The starting design is a 125-residue nanobody that lies against the strands of a PqqD family protein from Bacteroidales, with its CDR3 loop reaching the neighbouring helices. All structures and binding outcomes here are computer predictions, not measurements.

Target: MRIKEEYKVREMAGEHIVVMQGRYGVDMTKVIALNETSLWLWNRLQGREFGTDDVRDLLLGEYDVDAETAERDAQAWVARLKTCNLVEE

Starting nanobody: EVQLVESGGGLVQPGGSLTLSCAASGFKFSENFMAWYRQAPGKKRELVAGITSEDFKIYMDSVKGRFTISRDNAKNSVYLQMNSLRAEDTAVYYCATADKEDEDVGGYVYTPKLWGQGTLVTVSS

This is the structural model for those sequences.
């Protein structure tokens, strides 16, 4: 999967926001805010092909978490991106 | 009763200006994300500008530098100053309030929960 190229992170004085520029399903009214970890993952993964294993490995390498927690959080992060229609397969 | 009421729409020539107002009642919007959306004929409703409870402002690229969103907590109102208007700005403009949803590992989403009835802006010579 890869992050869709039409989405840009906007830095608005203490928040990092992705604003829908294409479809989000058929609902273009949502505004998605990334927390610090999600922004870090986005910046590492934007512009490349990745899978859930890549997200897990990034979390294990940067954060003090065990493998079970990293796997769960990676799956949740990827599921969020898919639900928000932010990735293409 | 919770309501949003827009006003200030009208007919204006290209290059002109309008100020839209949105008055909220029945809730304290100072804690909410407030936004202006627009819907042109035959198009889907789209974000124009938003303002957070901390007064952080978001603009779509098509309006950045021409439109300014602001809020007045004492009047429980949000405003959209529209300058250098173009024919493509013709739309019904909606005020909306959104709450944060799904705070988790990914962050959160602002989802509009309450909409005004809209105010028509027509930019034509």
């Amino acid at each position: 999967m890869r992050i869709k190229e039409e989405y840009k992170v906007r830095e608005m004085a203490g928040e990092h926001i992705v604003v829908m520029q294409g479809r989000y399903g058929v609902d273009m009214t949502k505004v998605i805010a990334l927390n610090e970890t999600s922004l870090w993952l986005w910046n590492r993964l934007q512009g490349r092909e990745f899978g859930t294993d890549d997200v897990r490995d990034l979390l294990l390498g940067e954060y003090d978490v065990d493998a079970e927690t990293a796997e769960r959080d990676a799956q949740a992060w990827v599921a969020r991106l898919k639900t928000c229609n932010l990735v293409e397969e | 009763e919770v309501q949003l009421v827009e006003s200030g729409g009208g007919l204006v020539q290209p290059g002109g200006s309008l100020t839209l107002s949105c008055a909220a009642s029945g809730f304290k919007f100072s804690e909410n994300f407030m936004a202006w959306y627009r819907q042109a004929p035959g198009k889907k409703r789209e974000l124009v500008a938003g303002i957070t409870s901390e007064d952080f402002k978001i603009y779509m690229d098509s309006v950045k530098g021409r439109f300014t969103i602001s809020r007045d907590n004492a009047k429980n109102s949000v405003y959209l100053q529209m300058n250098s208007l173009r024919a493509e700005d013709t739309a019904v403009y909606y005020c909306a309030t959104a709450d944060k949803e799904d705070e988790d590992v990914g962050g959160y989403v602002y989802t509009p929960k309450l909409w005004g009835q809209g105010t028509l802006v027509t930019v034509s010579s």

Numbering is sequential along each chain, and residues belong to the binder unless marked as the target's. In CDR3, Y108 and Y110 pair backbone to backbone with target A33 and V31, while V105 and G106 hydrogen-bond to target N35 and S38. CDR2 covers target M12, A13 and I17. From the framework, Y37 and W115 meet target T29, L47 and M60 meet target V19, and D61 forms a salt bridge with target R10.

Round 1 tests I58R, replacing a CDR2 isoleucine that rests on target M12 and I17. The substitution is expected to hurt. The variant cannot be placed reliably, possibly because a long, charged side chain suits this nonpolar patch poorly.

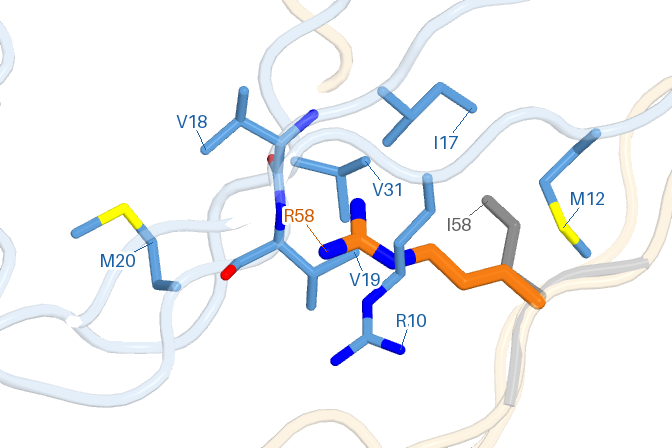
I58R overlaid on the earlier pose, with the old side chain gray, the new one orange and target residues, including M12 and I17, blue. Throughout, dashed lines are the polar contacts of just the one model drawn; the text goes by what most predictions agree on, which may be fewer bonds.

Round 2 combines D102Y and T111W in CDR3, where D102 grazes target R80 and T111 lies against target K30. The modelled interface deteriorates, and no dependable pose emerges. Two added aromatics may crowd the loop, but their effects cannot be separated.

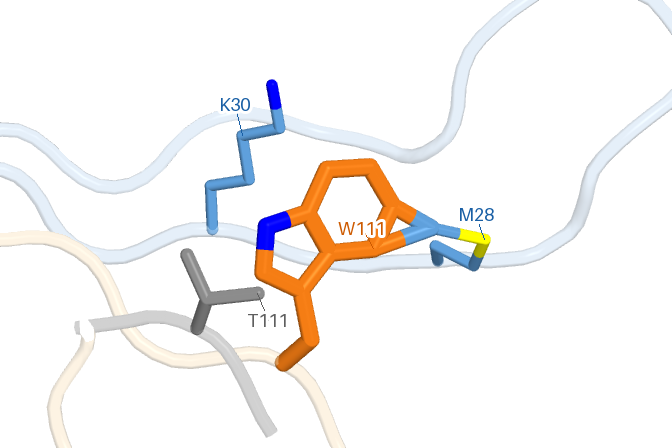
T111W beside target M28 and K30.

Round 3 makes F56L, Y108F and P112Y. The original residues touch target A13, A33 and T29, respectively, and Y108 also hydrogen-bonds to target E15. The set is expected to hurt, so the starting design remains the current lead. With the variant's placement uncertain, contacts cannot identify the cause.

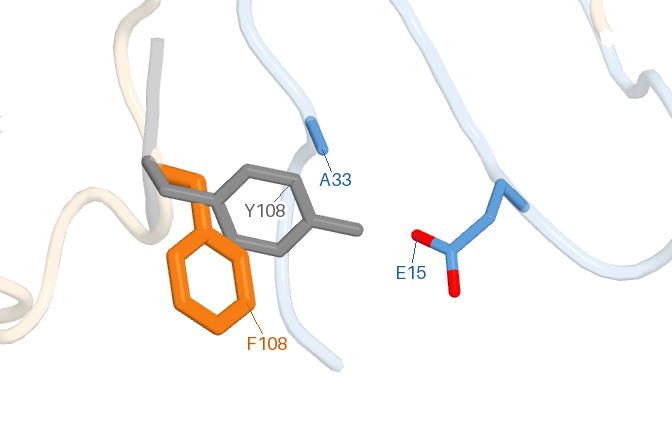
Y108F with target E15 and A33.

Round 4 introduces V105A and G107I. V105 contacts target N35, D73 and A76, whereas G107 only skims target A33, N35 and R80. The modelled interface improves, and this variant becomes the current lead. I107 nestles among target L34, W77, R80 and L81, with a backbone hydrogen bond to that arginine. A105 touches target A76 and R80 and bonds through its backbone to target S38, while D104 also settles against target R80. Filling a largely hydrophobic pocket is the likely gain, although the smaller residue at 105 may contribute.

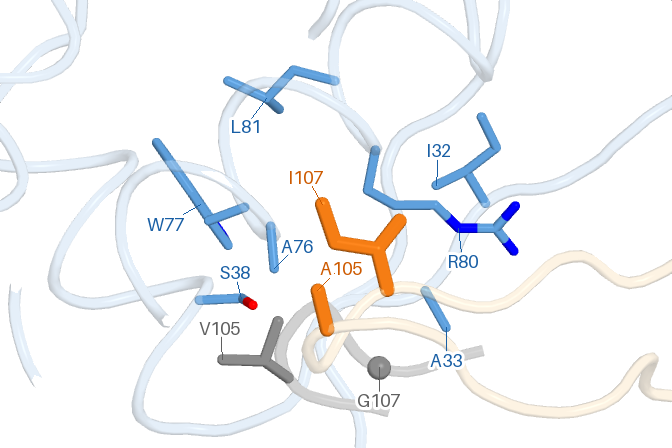
G107I and V105A among target S38, A76, W77, R80 and L81.

Round 5 applies I107D, V109Y and T111Q, changing the pocket isoleucine and two residues that contact target K30. The modelled interface deteriorates sharply, leaving no trustworthy pose. The cost of burying a carboxylate among nonpolar side chains is a plausible cause, though it is not isolated here.

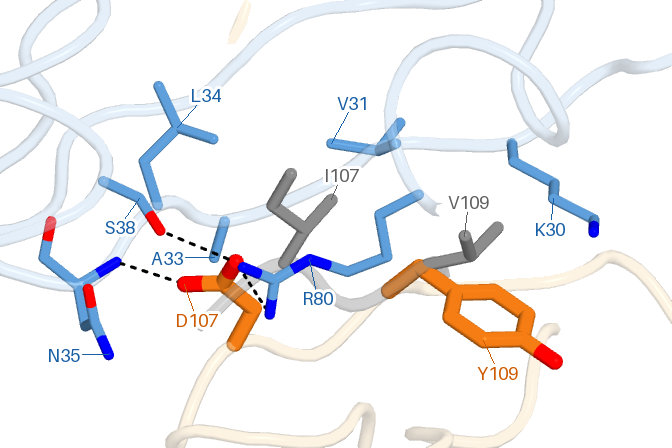
I107D and V109Y near target K30, L34 and R80.

Round 6 pairs G106Y with V109W. The glycine backbone hydrogen-bonds to target N35 and S38, and the valine leans on target K30. These substitutions are expected to hurt badly. No clear binding arrangement is predicted; the loop may need glycine's compactness and flexibility, or tryptophan may be too large at 109.

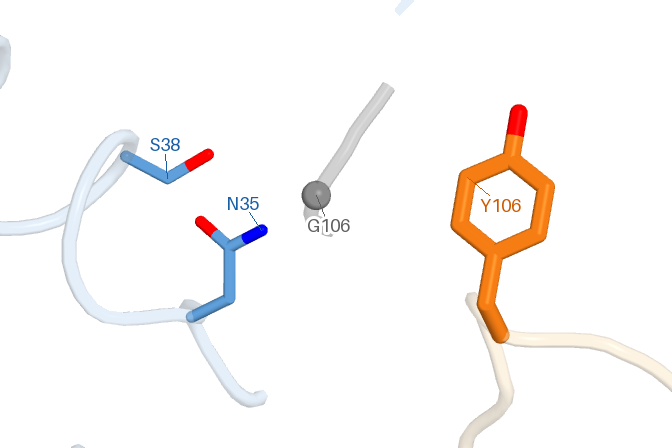
G106Y overlaid on the earlier pose, beside target N35 and S38.

In round 7, T111W and P112Y replace a threonine hydrogen-bonded to target K30 and a proline resting on target T29. The modelled interface deteriorates severely, and the pose is unresolved. Each substitution has already appeared in an unfavourable combination, suggesting limited room for aromatics along this target loop.

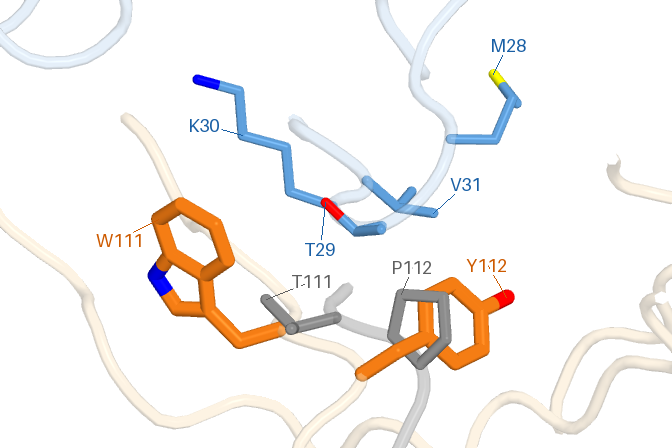
P112Y and T111W along target M28, T29, K30 and V31.

Round 8 changes only the proline against target T29, as P112W. This is expected to hurt. Tryptophan reaches both target T29 and V31, but Y37 and T111 lose their hydrogen bonds to the target, and F56 leaves target A13. Accommodating the large ring appears to disturb contacts elsewhere.

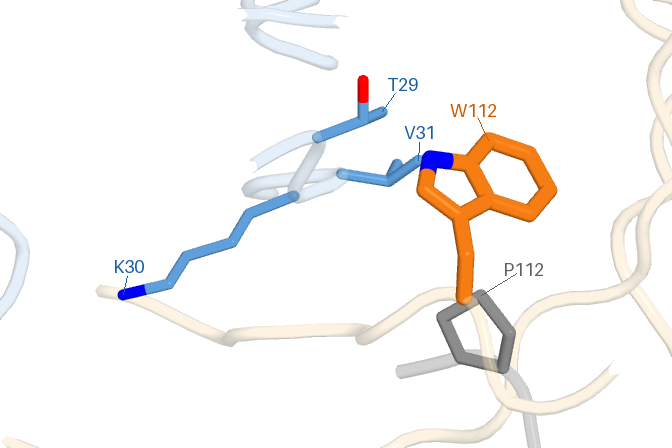
P112W with target T29, K30 and V31.

Round 9 tests G106T and I107Y, altering the glycine bonded to target N35 and S38 and the isoleucine seated by target L34 and W77. The modelled interface deteriorates greatly. Without a reliable pose the reason is tentative: threonine may strain the backbone, and tyrosine may overfill the pocket.

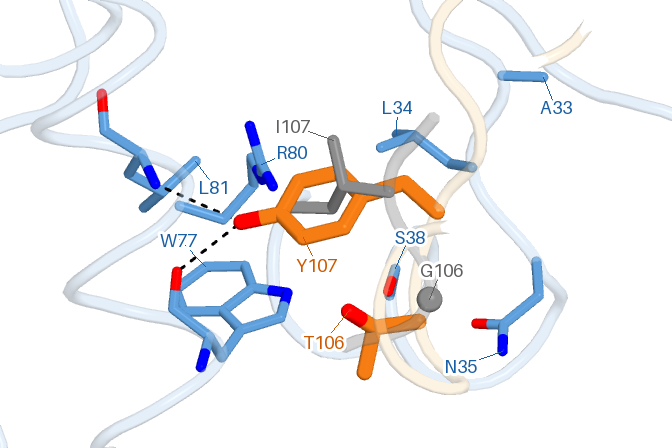
I107Y and G106T near target L34, N35, S38 and W77.

Round 10 makes K100Y at a CDR3 position with no persistent target contact. The modelled interface is essentially unchanged, and the current lead stays. Tyrosine finds no steady partner either, which probably explains the indifference despite some shifts in the contacts of D61 and T111.

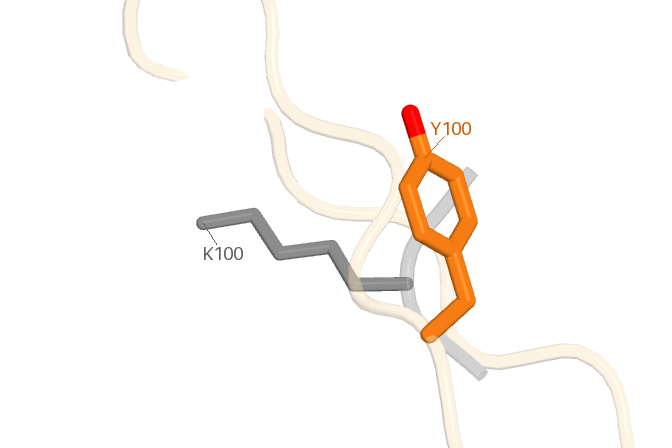
K100Y with the earlier binder overlaid on the new pose and no target residue near enough to draw.

Round 11 brings together T52N, D104R and Y108R. T52 brushes target M12, D104 lies on target R80, and Y108 covers target A33. The set is expected neither to help nor to hurt and is not kept. R104 gains a backbone hydrogen bond to target R80 but puts two positive charges close together, effects that may cancel. R108 retains the backbone pairing with target A33, suggesting that the tyrosine ring is dispensable.

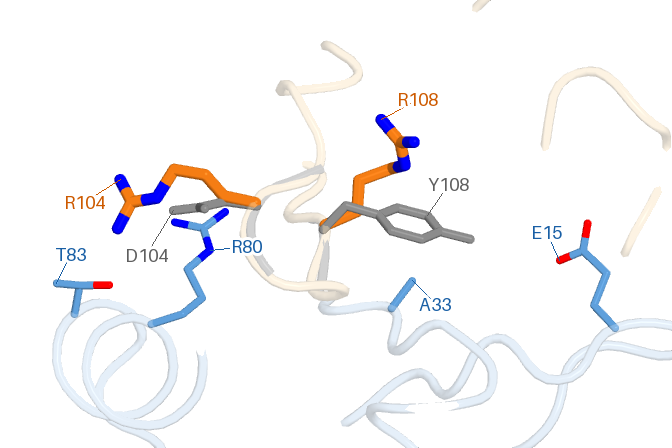
Y108R and D104R with target E15, A33, R80 and T83.

Round 12 tests I107E alone, at the residue enclosed by target L34, W77, R80 and L81. It is expected to hurt severely, and the binder no longer has a well-defined placement. The nearby target arginine apparently cannot compensate for stripping water from an acid and losing the isoleucine's packing.

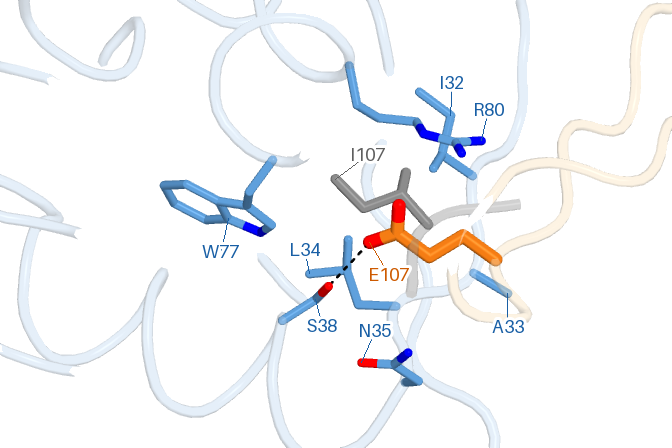
I107E amid target L34, W77 and R80.

Round 13 introduces F56M, V109E and P112L at residues touching target A13, K30 and T29, respectively. The modelled interface holds about level, so the current lead stands. M56 shifts to target H16, E109 forms a salt bridge with target K30 and reaches target I32 and C84, and L112 adds a backbone bond to target T29. These gains may be offset by Y37 losing target T29 and D61 losing a salt bridge to target K8.

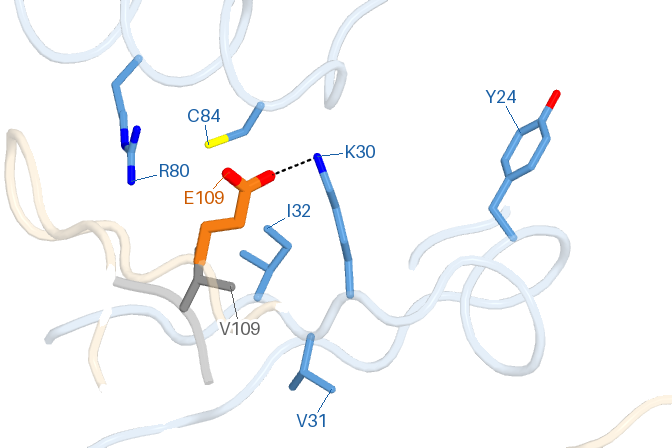
V109E near target K30, I32 and C84.

Round 14 replaces two isoleucines through I58Y and I107Y, one lying on target M12 and I17, the other in the pocket by target W77. The modelled interface deteriorates steeply, with no credible pose. The resemblance to round 9 suggests that tyrosine fits the pocket poorly, although neither round tests it alone.

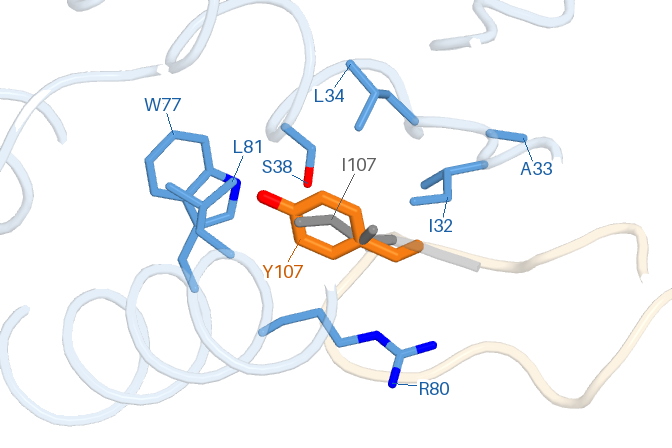
I107Y with target L34, W77, R80 and L81.

Round 15 couples I58Y with Y110D. I58 contacts target M12 and I17, while Y110 meets target V31 through both backbone and side chain. The pair is expected to hurt. Y58 exchanges target I17 for target V31, D110 keeps only the backbone bond, and D61 and T111 each lose a polar contact. Poorer coverage of the nonpolar strand surface may be responsible.

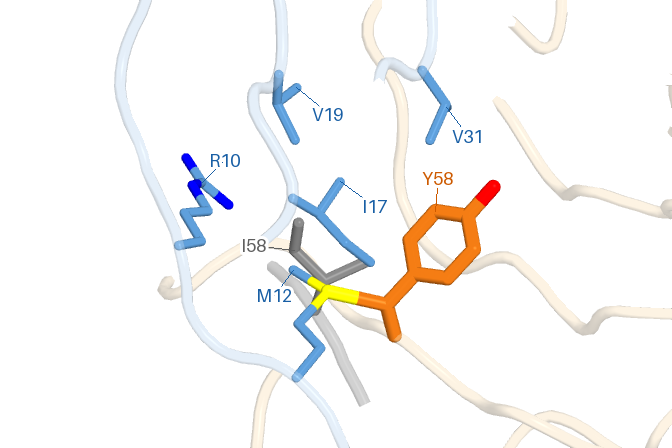
I58Y over target M12, I17, V19 and V31.

Round 16 makes K57L and Y108T. K57 has only glancing contact with target M12, and Y108 rests on target A33. The modelled interface improves, and both substitutions enter the current lead. T108 preserves the backbone pairing, L57 stays peripheral, F56 loses target A13, and T111 now leans on target K30 instead of hydrogen-bonding to it. These contacts do not explain the gain, though threonine's preference for extended backbones may matter.

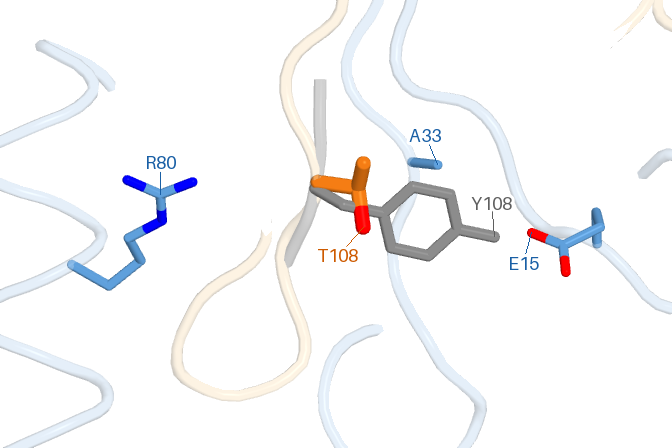
Y108T beside target E15, A33 and R80.

Round 17 tests A98L, at a CDR3 alanine that makes no lasting contact with the target. The substitution is expected to help and is carried forward. Leucine reaches target V31 as L47 withdraws from it. Among other shifts, F56 moves from target E15 onto target M12 and A13, and E101 forms a salt bridge with target K30. The benefit may come from repositioning the loops as well as from direct hydrophobic contact.

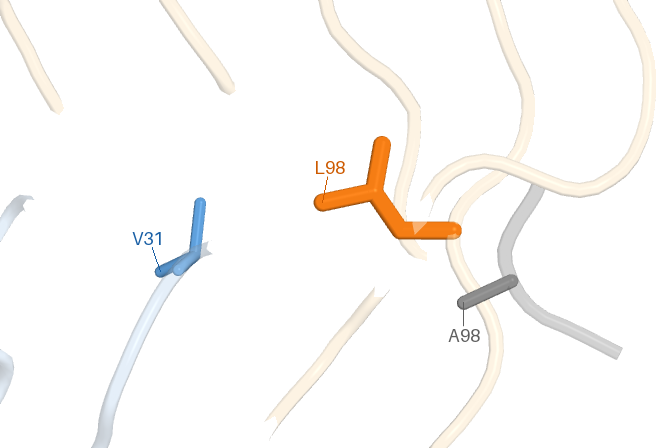
A98L and target V31.

Round 18 combines I58L, D102S and D104E. I58 sits on target M12 and I17, while both aspartates engage target R80, D102 through a salt bridge. The modelled interface improves, making this the current lead. L58 contacts target R10 and I17, S102 hydrogen-bonds to target R80, and E104 keeps its predecessor's contacts, while L98 eases away from target V31. A subtly better fit is possible, but no single contact accounts for the result.

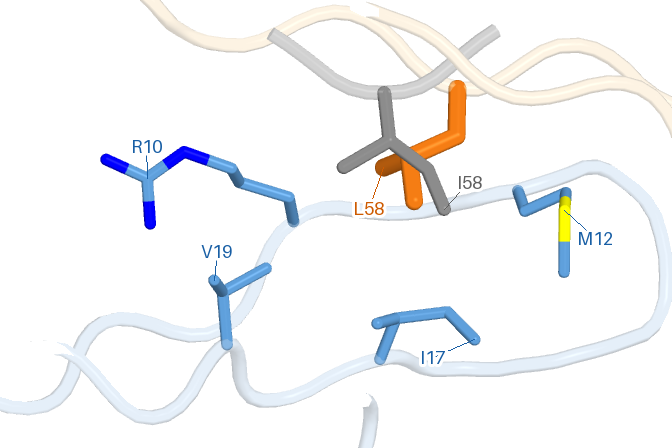
I58L among target R10, M12, I17 and V19.

Round 19 applies F56S, L98Y and A105S. F56 covers target M12 and A13, L98 just reaches target V31, and A105 lies against target A76 and R80. The combination is expected to hurt greatly. S56 nevertheless adds a hydrogen bond to the backbone of target A13 and Y98 contacts target V31, while S105 loses target A76. Polar groups on nonpolar surfaces may be costly, but the contacts scarcely explain so large a decline.

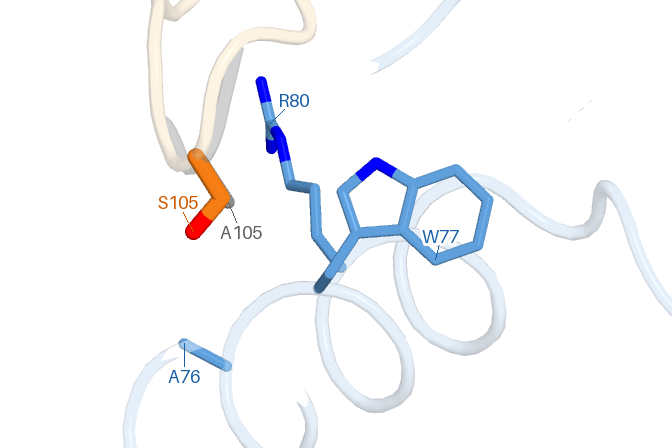
A105S beside target A76, W77 and R80.

The best design overall comes from round 18 and carries K57L, I58L, A98L, D102S, D104E, V105A, G107I and Y108T. Its interface is confidently modelled, and its predicted binding is far better than that of the start.

Final nanobody: EVQLVESGGGLVQPGGSLTLSCAASGFKFSENFMAWYRQAPGKKRELVAGITSEDFLLYMDSVKGRFTISRDNAKNSVYLQMNSLRAEDTAVYYCATLDKESEEAGITVYTPKLWGQGTLVTVSS

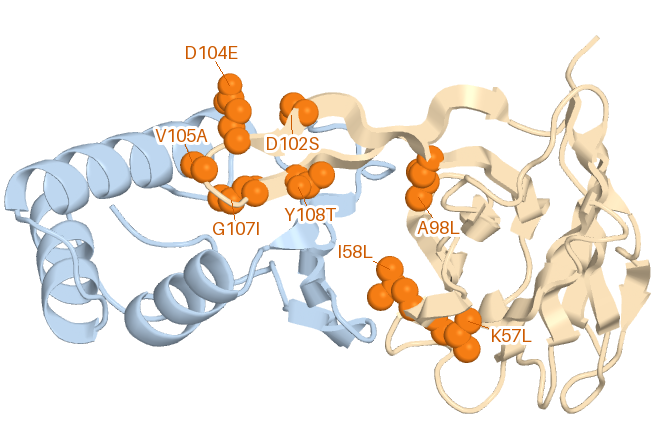
The final complex, with the target pale blue, the binder pale orange and side chains that differ from the start shown as orange spheres.

For this target, the predictions favour a CDR3 that pairs its backbone with target A33 and V31 through positions 108 and 110 and places an aliphatic residue, here I107, in the pocket by target L34, W77 and R80. Small residues precede that anchor, with alanine at 105 and glycine at 106 approaching target S38. Position 108 needs no aromatic ring, and threonine serves well. Polar residues at 101, 102 and 104 engage target K30 and R80, although a salt bridge to the latter is not required.

The preferred design also has leucine at 98 and covers target M12, I17 and V19 with hydrophobic side chains at 47, 56, 58 and 60. Y37, P112 and W115 surround target T29, and D61 pairs with target R10. The clearest things to avoid are an acid at 107, arginine at 58 and tryptophan at 112. Tyrosine at 58 or 107, tryptophan at 111 and replacements for G106 are also disfavoured, though that evidence comes only from combined substitutions.